Student: The target is an (Fe-S)-binding protein from bacteria.
Target sequence: MEYRKKIVLRFSSRTWDKPLVYRLAREFNLQFNILKAIILPRQEGLMVMELAGTEEDYHRGVEYLLSKGVSVEPIESDIMRDEEQCVHCGACTAVCPTGALHVDRESMEVLFDPERCVACELCLKTCPTRAMRASF
Starting binder, the first current lead: SSLARKYQAAGELIERLGRKYPMLAFMAATVLIQIARNGGSEEALQDLLDALEAFDRGEISPQELIERLLEIDRQVREEEESQ

Predicted starting complex, target first:
């Protein structure tokens, strides 16, 4: 049975190991589909990727990525905003790595662009009214 | 000769890219592997080389490289599905 999960990968500018992709493909027998990627300041990067294979191969592959200094977070749900709860305080824009949550300079409202969202869930912990939430 | 040299050139550019932009190198290597798995579309490989060379020469931004890599990957996947 095929095990398929979306993950968020974070790369520092100081970590590179060319064999990393080759090992994921060959040694762990994983298929990968890059869904989104955003370059961050100081040449860091954040990527959403789907991994597919056996459950064992998936977990071994994630352990390998972690061992190489790549941060890995599973995505279990979509990120949504409860528009009635949002008070446009802007706290989430300070932590959003992609600018999916940003302040519109004309209206001073916080805008949410799901197409830029990488489901890192940082905004959930920051939002004072709990307007940002994960959907199942 | 030509195909083998293109794969070698892509690998060298990816290695150079990874010294500064590990995520971009990871993306590019992923795309290169996907091309090789699908019987090595020479057009897709050339598109990858063009994108990597343009970035190496400073002609495109990191975000523009991301966009090109995603488009190449999408095209390669669509060819695979049609087979």
């Amino acid at each position: 049975m095929e095990y398929r999960k979306k993950i968020v990968l974070r790369f520092s500018s100081r970590t590179w190991d060319k064999p990393l992709v080759y090992r994921l493909a060959r040694e762990f027998n994983l298929q990968f589909n890059i869904l989104k990627a955003i370059i961050l300041p100081r040449q860091e990067g954040l990527m959403v990727m789907e991994l597919a294979g056996t459950e064992e191969d998936y977990h071994r592959g994630v352990e390998y990525l972690l061992s190489k200094g790549v941060s890995v977070e599973p995505i279990e749900s979509d990120i949504m905003r409860d528009e009635e709860q949002c008070v446009h305080c802007g706290a989430c824009t300070a932590v959003c790595p992609t600018g999916a949550l940003h302040v519109d300079r004309e209206s001073m409202e916080v805008l949410f662009d799901p197409e830029r969202c990488v489901a890192c869930e940082l905004c959930l912990k920051t939002c004072p009214t709990r307007a940002m939430r994960a959907s199942f | 000769s030509s195909l083998a040299r293109k794969y070698q050139a892509a690998g060298e550019l990816i290695e150079r890219l990874g010294r500064k932009y590990p995520m971009l190198a990871f993306m590019a290597a992923t795309v290169l592997i996907q091309i090789a798995r699908n019987g090595g579309s020479e057009e897709a490989l050339q598109d990858l080389l063009d994108a990597l060379e343009a970035f190496d020469r400073g002609e495109i931004s990191p975000q523009e490289l991301i966009e090109r890599l995603l488009e190449i990957d999408r095209q390669v996947r669509e060819e695979e599905e049609s087979q």

Tutor: The structures and binding outcomes we discuss all come from a structure prediction model; none was measured.

Student: The first step is G11N. Gly11 is in the binder's first helix, and its backbone hydrogen-bonds to the target's Lys18. If you tried G11N in the binder, what outcome for binding would you anticipate?

Tutor: A decline, by the prediction, and a plain one, so Gly11 stays. Asn11's side chain hydrogen-bonds to the backbone of target Ile39 and rests against that residue, but the binder now sits differently on the target. The new polar side chain may favor a less suitable placement.

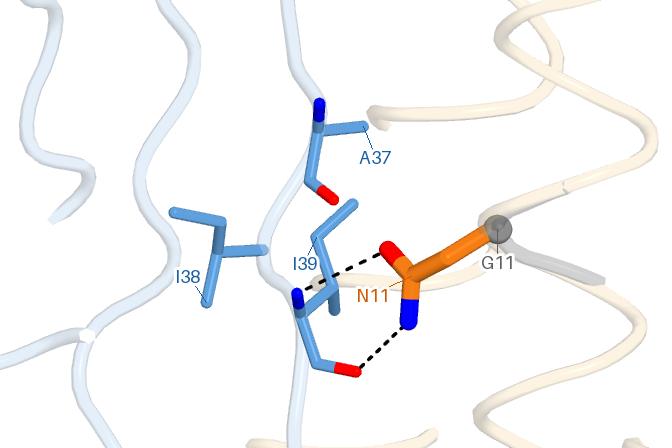
G11N with the old binder laid onto the new pose, near target Ala37, Ile38 and Ile39; the old side chain is gray, the new one orange and the target's residues blue. The close-ups each come from a single predicted structure, whose polar contacts are dashed; a bond that most other predictions lack is treated as absent in the text.

Student: Next is I14R, also in helix 1. Ile14 only grazes Trp16 in a target loop. Does I14R leave the predicted affinity of the binder intact?

Tutor: No, predicted affinity drops, and by a large margin. Ile14 is kept. The model gives no trustworthy placement for the variant, so there are no new contacts to read. A likely reason is that a charged side chain replaces a greasy one beside an aromatic residue.

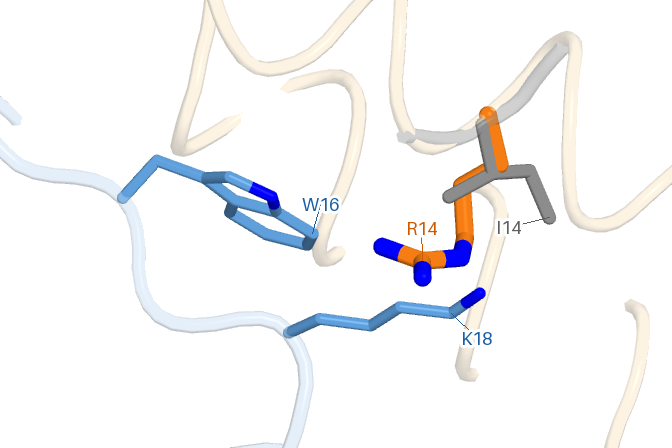
I14R laid onto the earlier design's pose, with target Trp16 and Lys18.

Student: Then L24S. Leu24 is in helix 2 and lies against Ile39 on a target strand. Would L24S be considered an affinity-maturing change?

Tutor: No, it is predicted to erode affinity severely, and Leu24 remains. Again the model can't place the variant reliably. Serine is small and polar, so it probably can't replace leucine's greasy contact with Ile39.

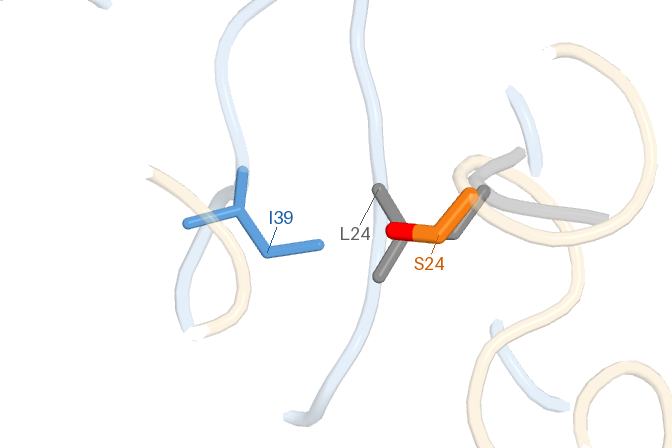
L24S laid onto the earlier design's pose, with target Ile39.

Student: The next step is L70K, in helix 4. Leu70 meets Ile34 on a target strand. What outcome for binding would you anticipate?

Tutor: A large predicted decline, so the current lead is still the starting design. Lys70 makes no lasting contact with the target, and binder Tyr21 loses Ile39 as well. A charged side chain is probably a poor partner for greasy Ile34.

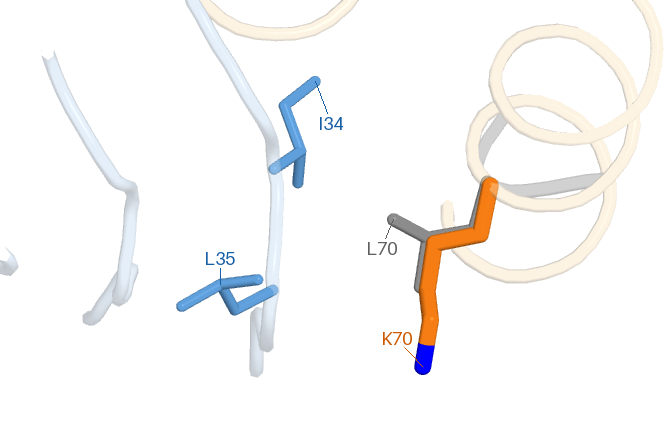
L70K near target Ile34 and Leu35.

Student: Now two changes together in helix 2: P22T and A25M. Pro22 touches Phe11, Ser13, Thr15 and Trp16 of the target, while Ala25 touches Trp16. Does the pair leave predicted affinity intact?

Tutor: No, predicted affinity drops sharply, and neither change is carried forward. Thr22 keeps Phe11 and Trp16 but loses Ser13 and Thr15. Met25 still touches Trp16. Farther off, binder Tyr21 loses Ile39 and binder Ile66 loses Ile38. Thr22's smaller set of contacts may contribute, but the step can't separate the two changes.

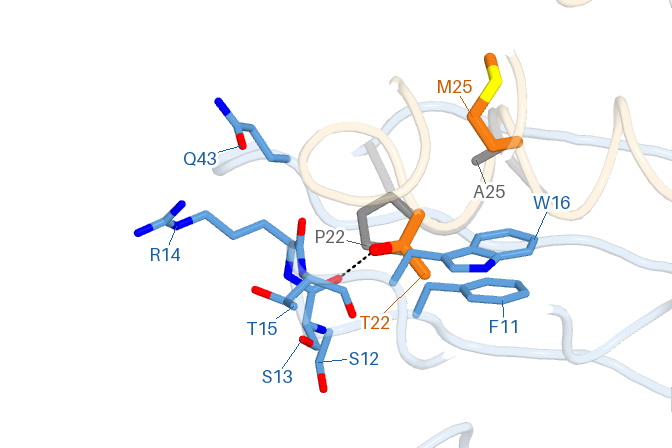
P22T and A25M near target Phe11, Ser12, Ser13, Arg14, Thr15, Trp16 and Gln43.

Student: Another pair: E15D in helix 1 and Y21W in the loop after it. Glu15 has no steady target contact, while Tyr21 lies against Ile39 and Gln43. Would this pair be considered affinity-maturing?

Tutor: No, predicted affinity stays about flat, and the current lead keeps Glu15 and Tyr21. Asp15 has only slight contact with Trp16 and Lys18. Trp21 meets the same two residues as Tyr21, which may be why little changes: one large aromatic side chain stands in for another. Binder Ile66 does lose Ile38.

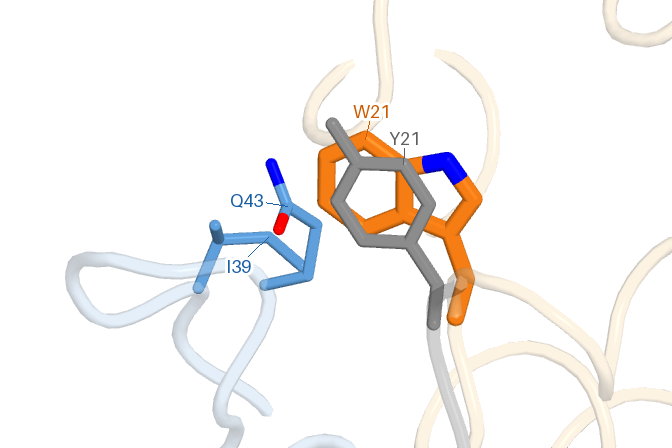
Y21W near target Ile39 and Gln43.

Student: F26M is next. Phe26, in helix 2, reaches Leu9, Phe11, Leu20, Val21, Leu24, Met47 and Met49 of the target. What would you anticipate for binding?

Tutor: A decline, predicted to be large, so Phe26 stays. Met26 touches a different group: Trp16, Val21, Phe32, Ile34 and Met49. Binder Met23 loses Leu46, and binder Arg77 loses its contacts with Phe32 and Asn33. Methionine is greasy too, but it lacks the aromatic ring that probably helps fill this pocket.

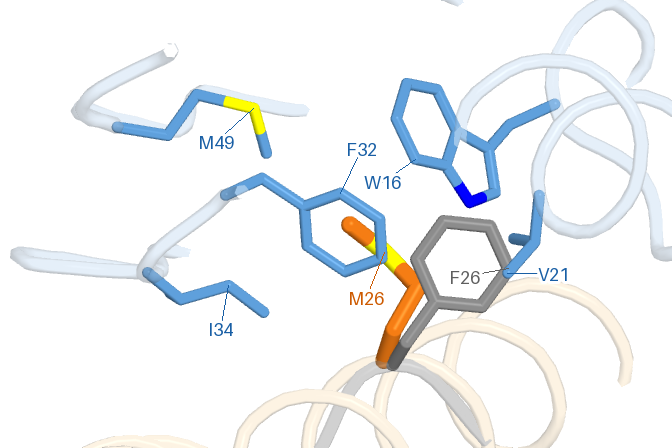
F26M with the old binder laid onto the new pose, near target Trp16, Val21, Phe32, Ile34 and Met49.

Student: Now T30I, farther along helix 2. Thr30 touches Phe32 and Ile34, both on a target strand. Does T30I leave predicted affinity intact?

Tutor: No, predicted affinity plainly increases, and the current lead now carries T30I. Ile30 keeps both contacts and adds Val21, while binder Gln34 gains a hydrogen bond to the backbone of Phe32. The larger, greasier side chain probably suits these greasy neighbors better.

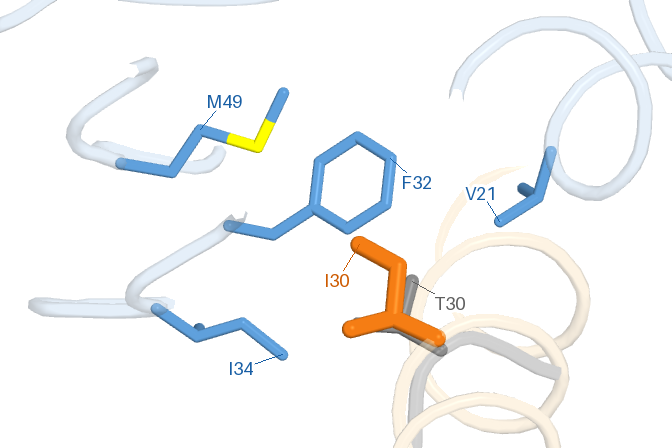
T30I near target Val21, Phe32, Ile34 and Met49.

Student: On that lead, P22L and L24D come together. Pro22 now touches Phe11, Ser13 and Trp16, and Leu24 touches Ile39. Would the pair be considered affinity-maturing?

Tutor: No, it is predicted to erode affinity heavily, and both changes are dropped. Leu22 keeps Phe11 and Trp16 but not Ser13, and Asp24 has only a slight touch on Ile39. Binder Ile14 loses Trp16, and Lys20 and Tyr21 both lose Gln43. A charge facing Ile39 is a likely problem, in keeping with L24S, though P22L may also contribute.

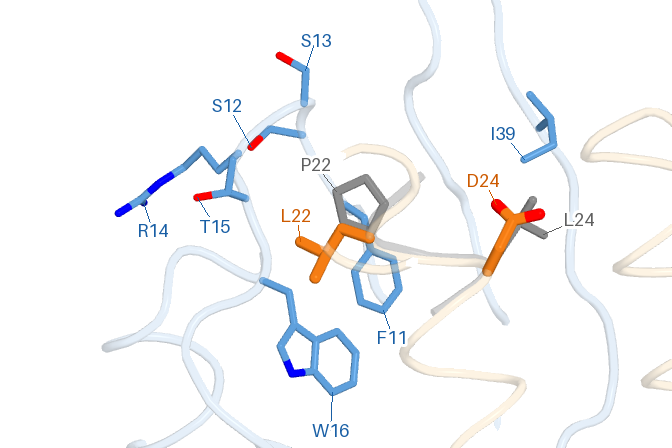
P22L and L24D near target Phe11, Ser12, Ser13, Arg14, Thr15, Trp16 and Ile39.

Student: Next, G18D near the end of helix 1, with M23L in helix 2. Gly18 lightly touches Trp16. Met23 lies among Phe11, Ala37, Ile39, Gly45, Leu46 and Met47. What outcome would you anticipate?

Tutor: A plain decline, according to the prediction, so the T30I lead stands. Asp18 actually gains a hydrogen bond and closer contact with Trp16. Leu23 keeps its neighbors except Ile39, while binder Ile14 loses Trp16 and Pro62 loses Ile39. Those losses may outweigh the gain, but the two changes can't be told apart.

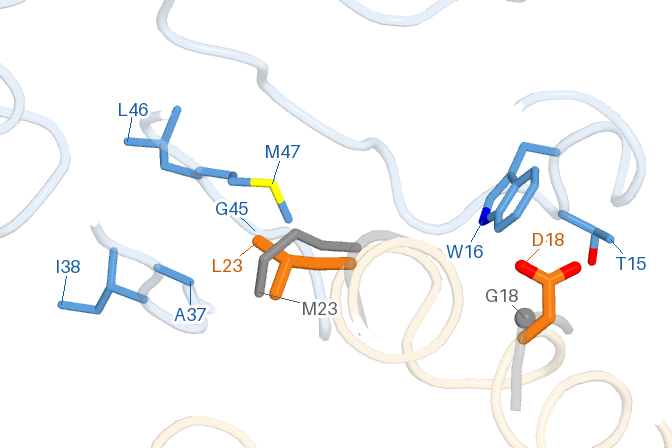
M23L and G18D near target Thr15, Trp16, Ala37, Ile38, Gly45, Leu46 and Met47.

Student: Position 18 comes up again as G18E, paired with A25M. Gly18 still only skims Trp16, and Ala25 rests against it. Does this pair leave predicted affinity intact?

Tutor: No, predicted affinity drops plainly, and Gly18 and Ala25 remain. Glu18 touches Pro19 instead, and Met25 finds no steady partner. Binder Ile14 loses Trp16, Tyr21 loses Gln43 and Pro22 loses Ser13. Weaker contact around Trp16 may explain the drop, but neither change can be blamed alone.

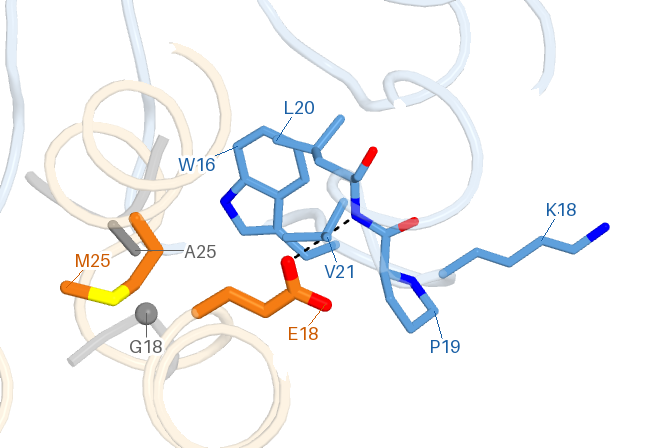
G18E and A25M near target Trp16, Lys18, Pro19, Leu20 and Val21.

Student: Now Q63E and D73H, both in helix 4. Gln63 has no steady target contact, and Asp73 only brushes Ile34. Would the pair be considered affinity-maturing?

Tutor: Yes, it is predicted to mature affinity plainly, and the current lead now carries T30I, Q63E and D73H. His73 hydrogen-bonds to the backbone of Ile34 and rests against that residue, while Glu63 only skims Ile39. The contacts point to His73 as the likelier contributor, but the changes weren't tried separately.

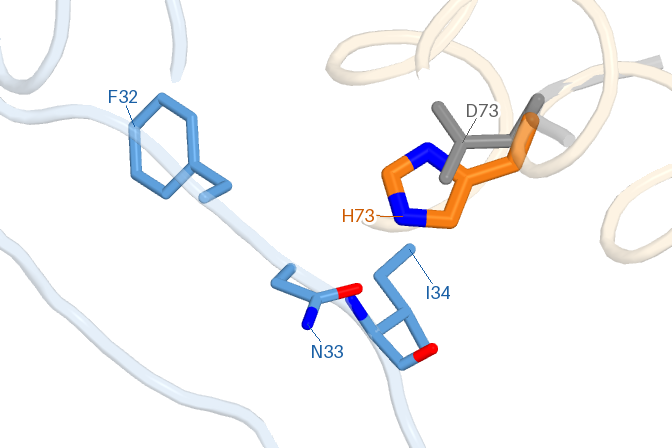
D73H near target Phe32, Asn33 and Ile34.

Student: The following step joins L70M and R77Y, again in helix 4. Leu70 touches Ile34. Arg77 hydrogen-bonds to Asn33 and to the backbone of Phe32, and also lies against Asn33. What would you anticipate?

Tutor: Essentially no change in predicted binding, so Leu70 and Arg77 are kept. Met70 still meets Ile34. Tyr77 gives up the hydrogen bonds but lies against Phe32 and Asn33. His73 gains contact with Asn33, including a hydrogen bond, while Ile30 loses Val21. Gains and losses may roughly cancel.

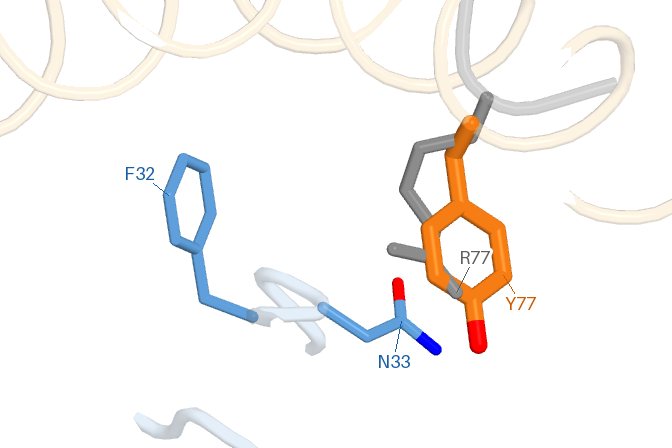
R77Y near target Phe32 and Asn33.

Student: I66V comes by itself. Ile66, in helix 4, touches Ala37 and Ile39. Does I66V leave predicted affinity intact?

Tutor: Yes, predicted affinity is about intact, with no gain to carry forward. Val66 touches the same two residues, probably because it is also greasy and only slightly smaller. Elsewhere, His73 picks up Asn33 and Tyr21 loses Ile39.

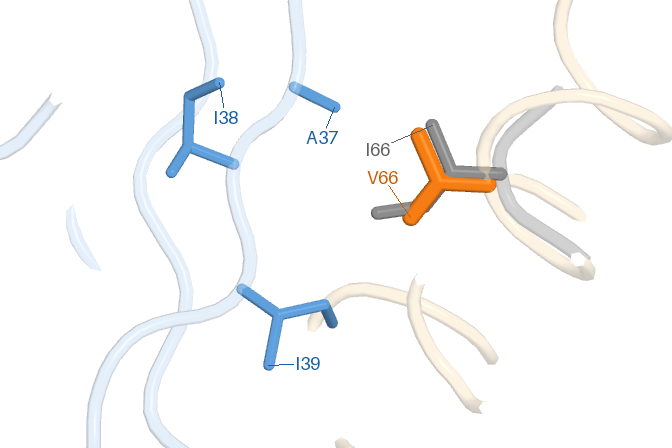
I66V near target Ala37, Ile38 and Ile39.

Student: Then M23F with A29I, both in helix 2. Met23 has the same neighbors as before: Phe11, Ala37, Ile39, Gly45, Leu46 and Met47. Ala29 touches Val21. Would this pair be considered affinity-maturing?

Tutor: No, it is predicted to erode affinity plainly, so Met23 and Ala29 stay. Phe23 exchanges Ile39 for Ile38, and Ile29 adds Trp16 and Lys18. His73 also gains Asn33, but Tyr21 loses Ile39, Pro22 loses Phe11 and Arg77 loses its hydrogen bond to Phe32. The added bulk may disturb those neighbors, though the pair doesn't show which change matters more.

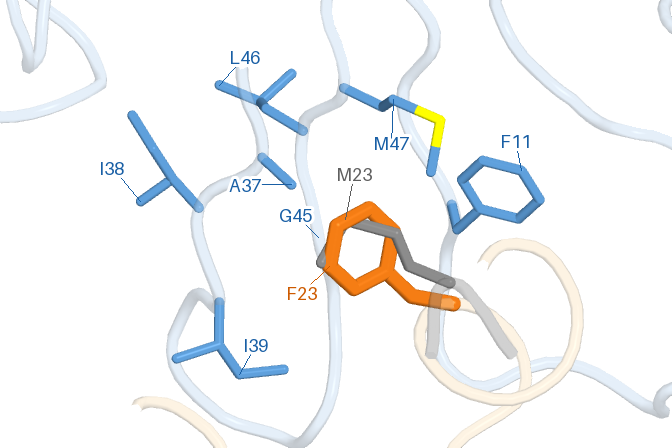
M23F near target Phe11, Ala37, Ile38, Ile39, Gly45, Leu46 and Met47.

Student: Next, E63F is added to I66V. Glu63 barely reaches Ile39, and Ile66 touches Ala37 and Ile39. What outcome would you anticipate?

Tutor: Essentially no change in the prediction, so the lead keeps Glu63 and Ile66. Phe63 now lies firmly against Ile39 and Val66 keeps its contacts, but Tyr21 loses Ile39. One greasy contact may simply replace another.

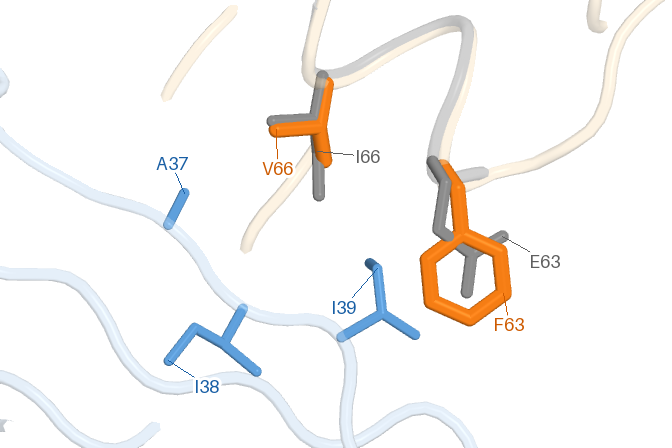
I66V and E63F near target Ala37, Ile38 and Ile39.

Student: Which design stands at the end?

Tutor: The best is the lead with T30I, Q63E and D73H, predicted to bind plainly better than the start.
Final binder: SSLARKYQAAGELIERLGRKYPMLAFMAAIVLIQIARNGGSEEALQDLLDALEAFDRGEISPEELIERLLEIHRQVREEEESQ

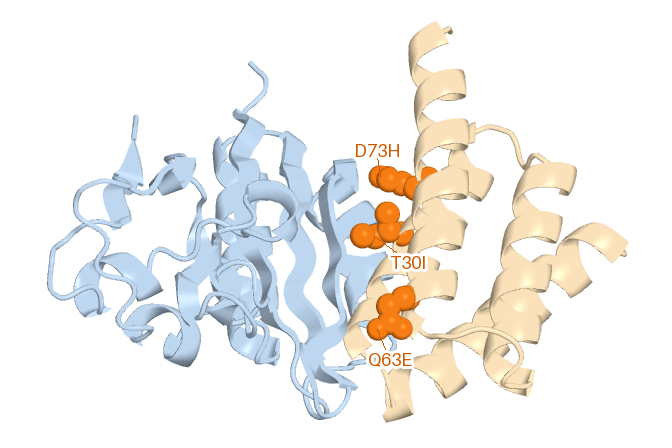
The whole final complex, with the target pale blue, the binder pale orange and the side chains that differ from the start shown as orange spheres.

Student: So what does this target want from a binder?

Tutor: The predictions favor a greasy face on helix 2. Phe26 fills the central pocket, and methionine is a poor substitute. Leu24 should stay greasy against Ile39, since serine there is costly and aspartate appears in another large decline. Isoleucine at 30 suits Val21, Phe32 and Ile34. Met23 is best left alone, though leucine and phenylalanine were tried there only alongside other changes.

On helix 4, position 70 needs a greasy side chain: lysine fails, while methionine is tolerated alongside R77Y. Position 66 accepts isoleucine or valine. Histidine at 73 looks useful for reaching the backbone of Ile34, with the doubt that it arrived with Q63E. Position 77 seems to accept arginine or tyrosine, and 63 looks permissive.

Near Trp16, the predictions favor keeping Ile14 greasy and avoiding arginine there. They also favor Gly11. Pro22, Ala25, Gly18 and Ala29 are safer kept, but their replacements were tried only in pairs, so that advice is tentative. In the loop, tryptophan seems able to stand in for Tyr21.

Above all, avoid placing charged or small polar side chains against the target's greasy strand residues, and don't assume that an added contact means stronger predicted binding.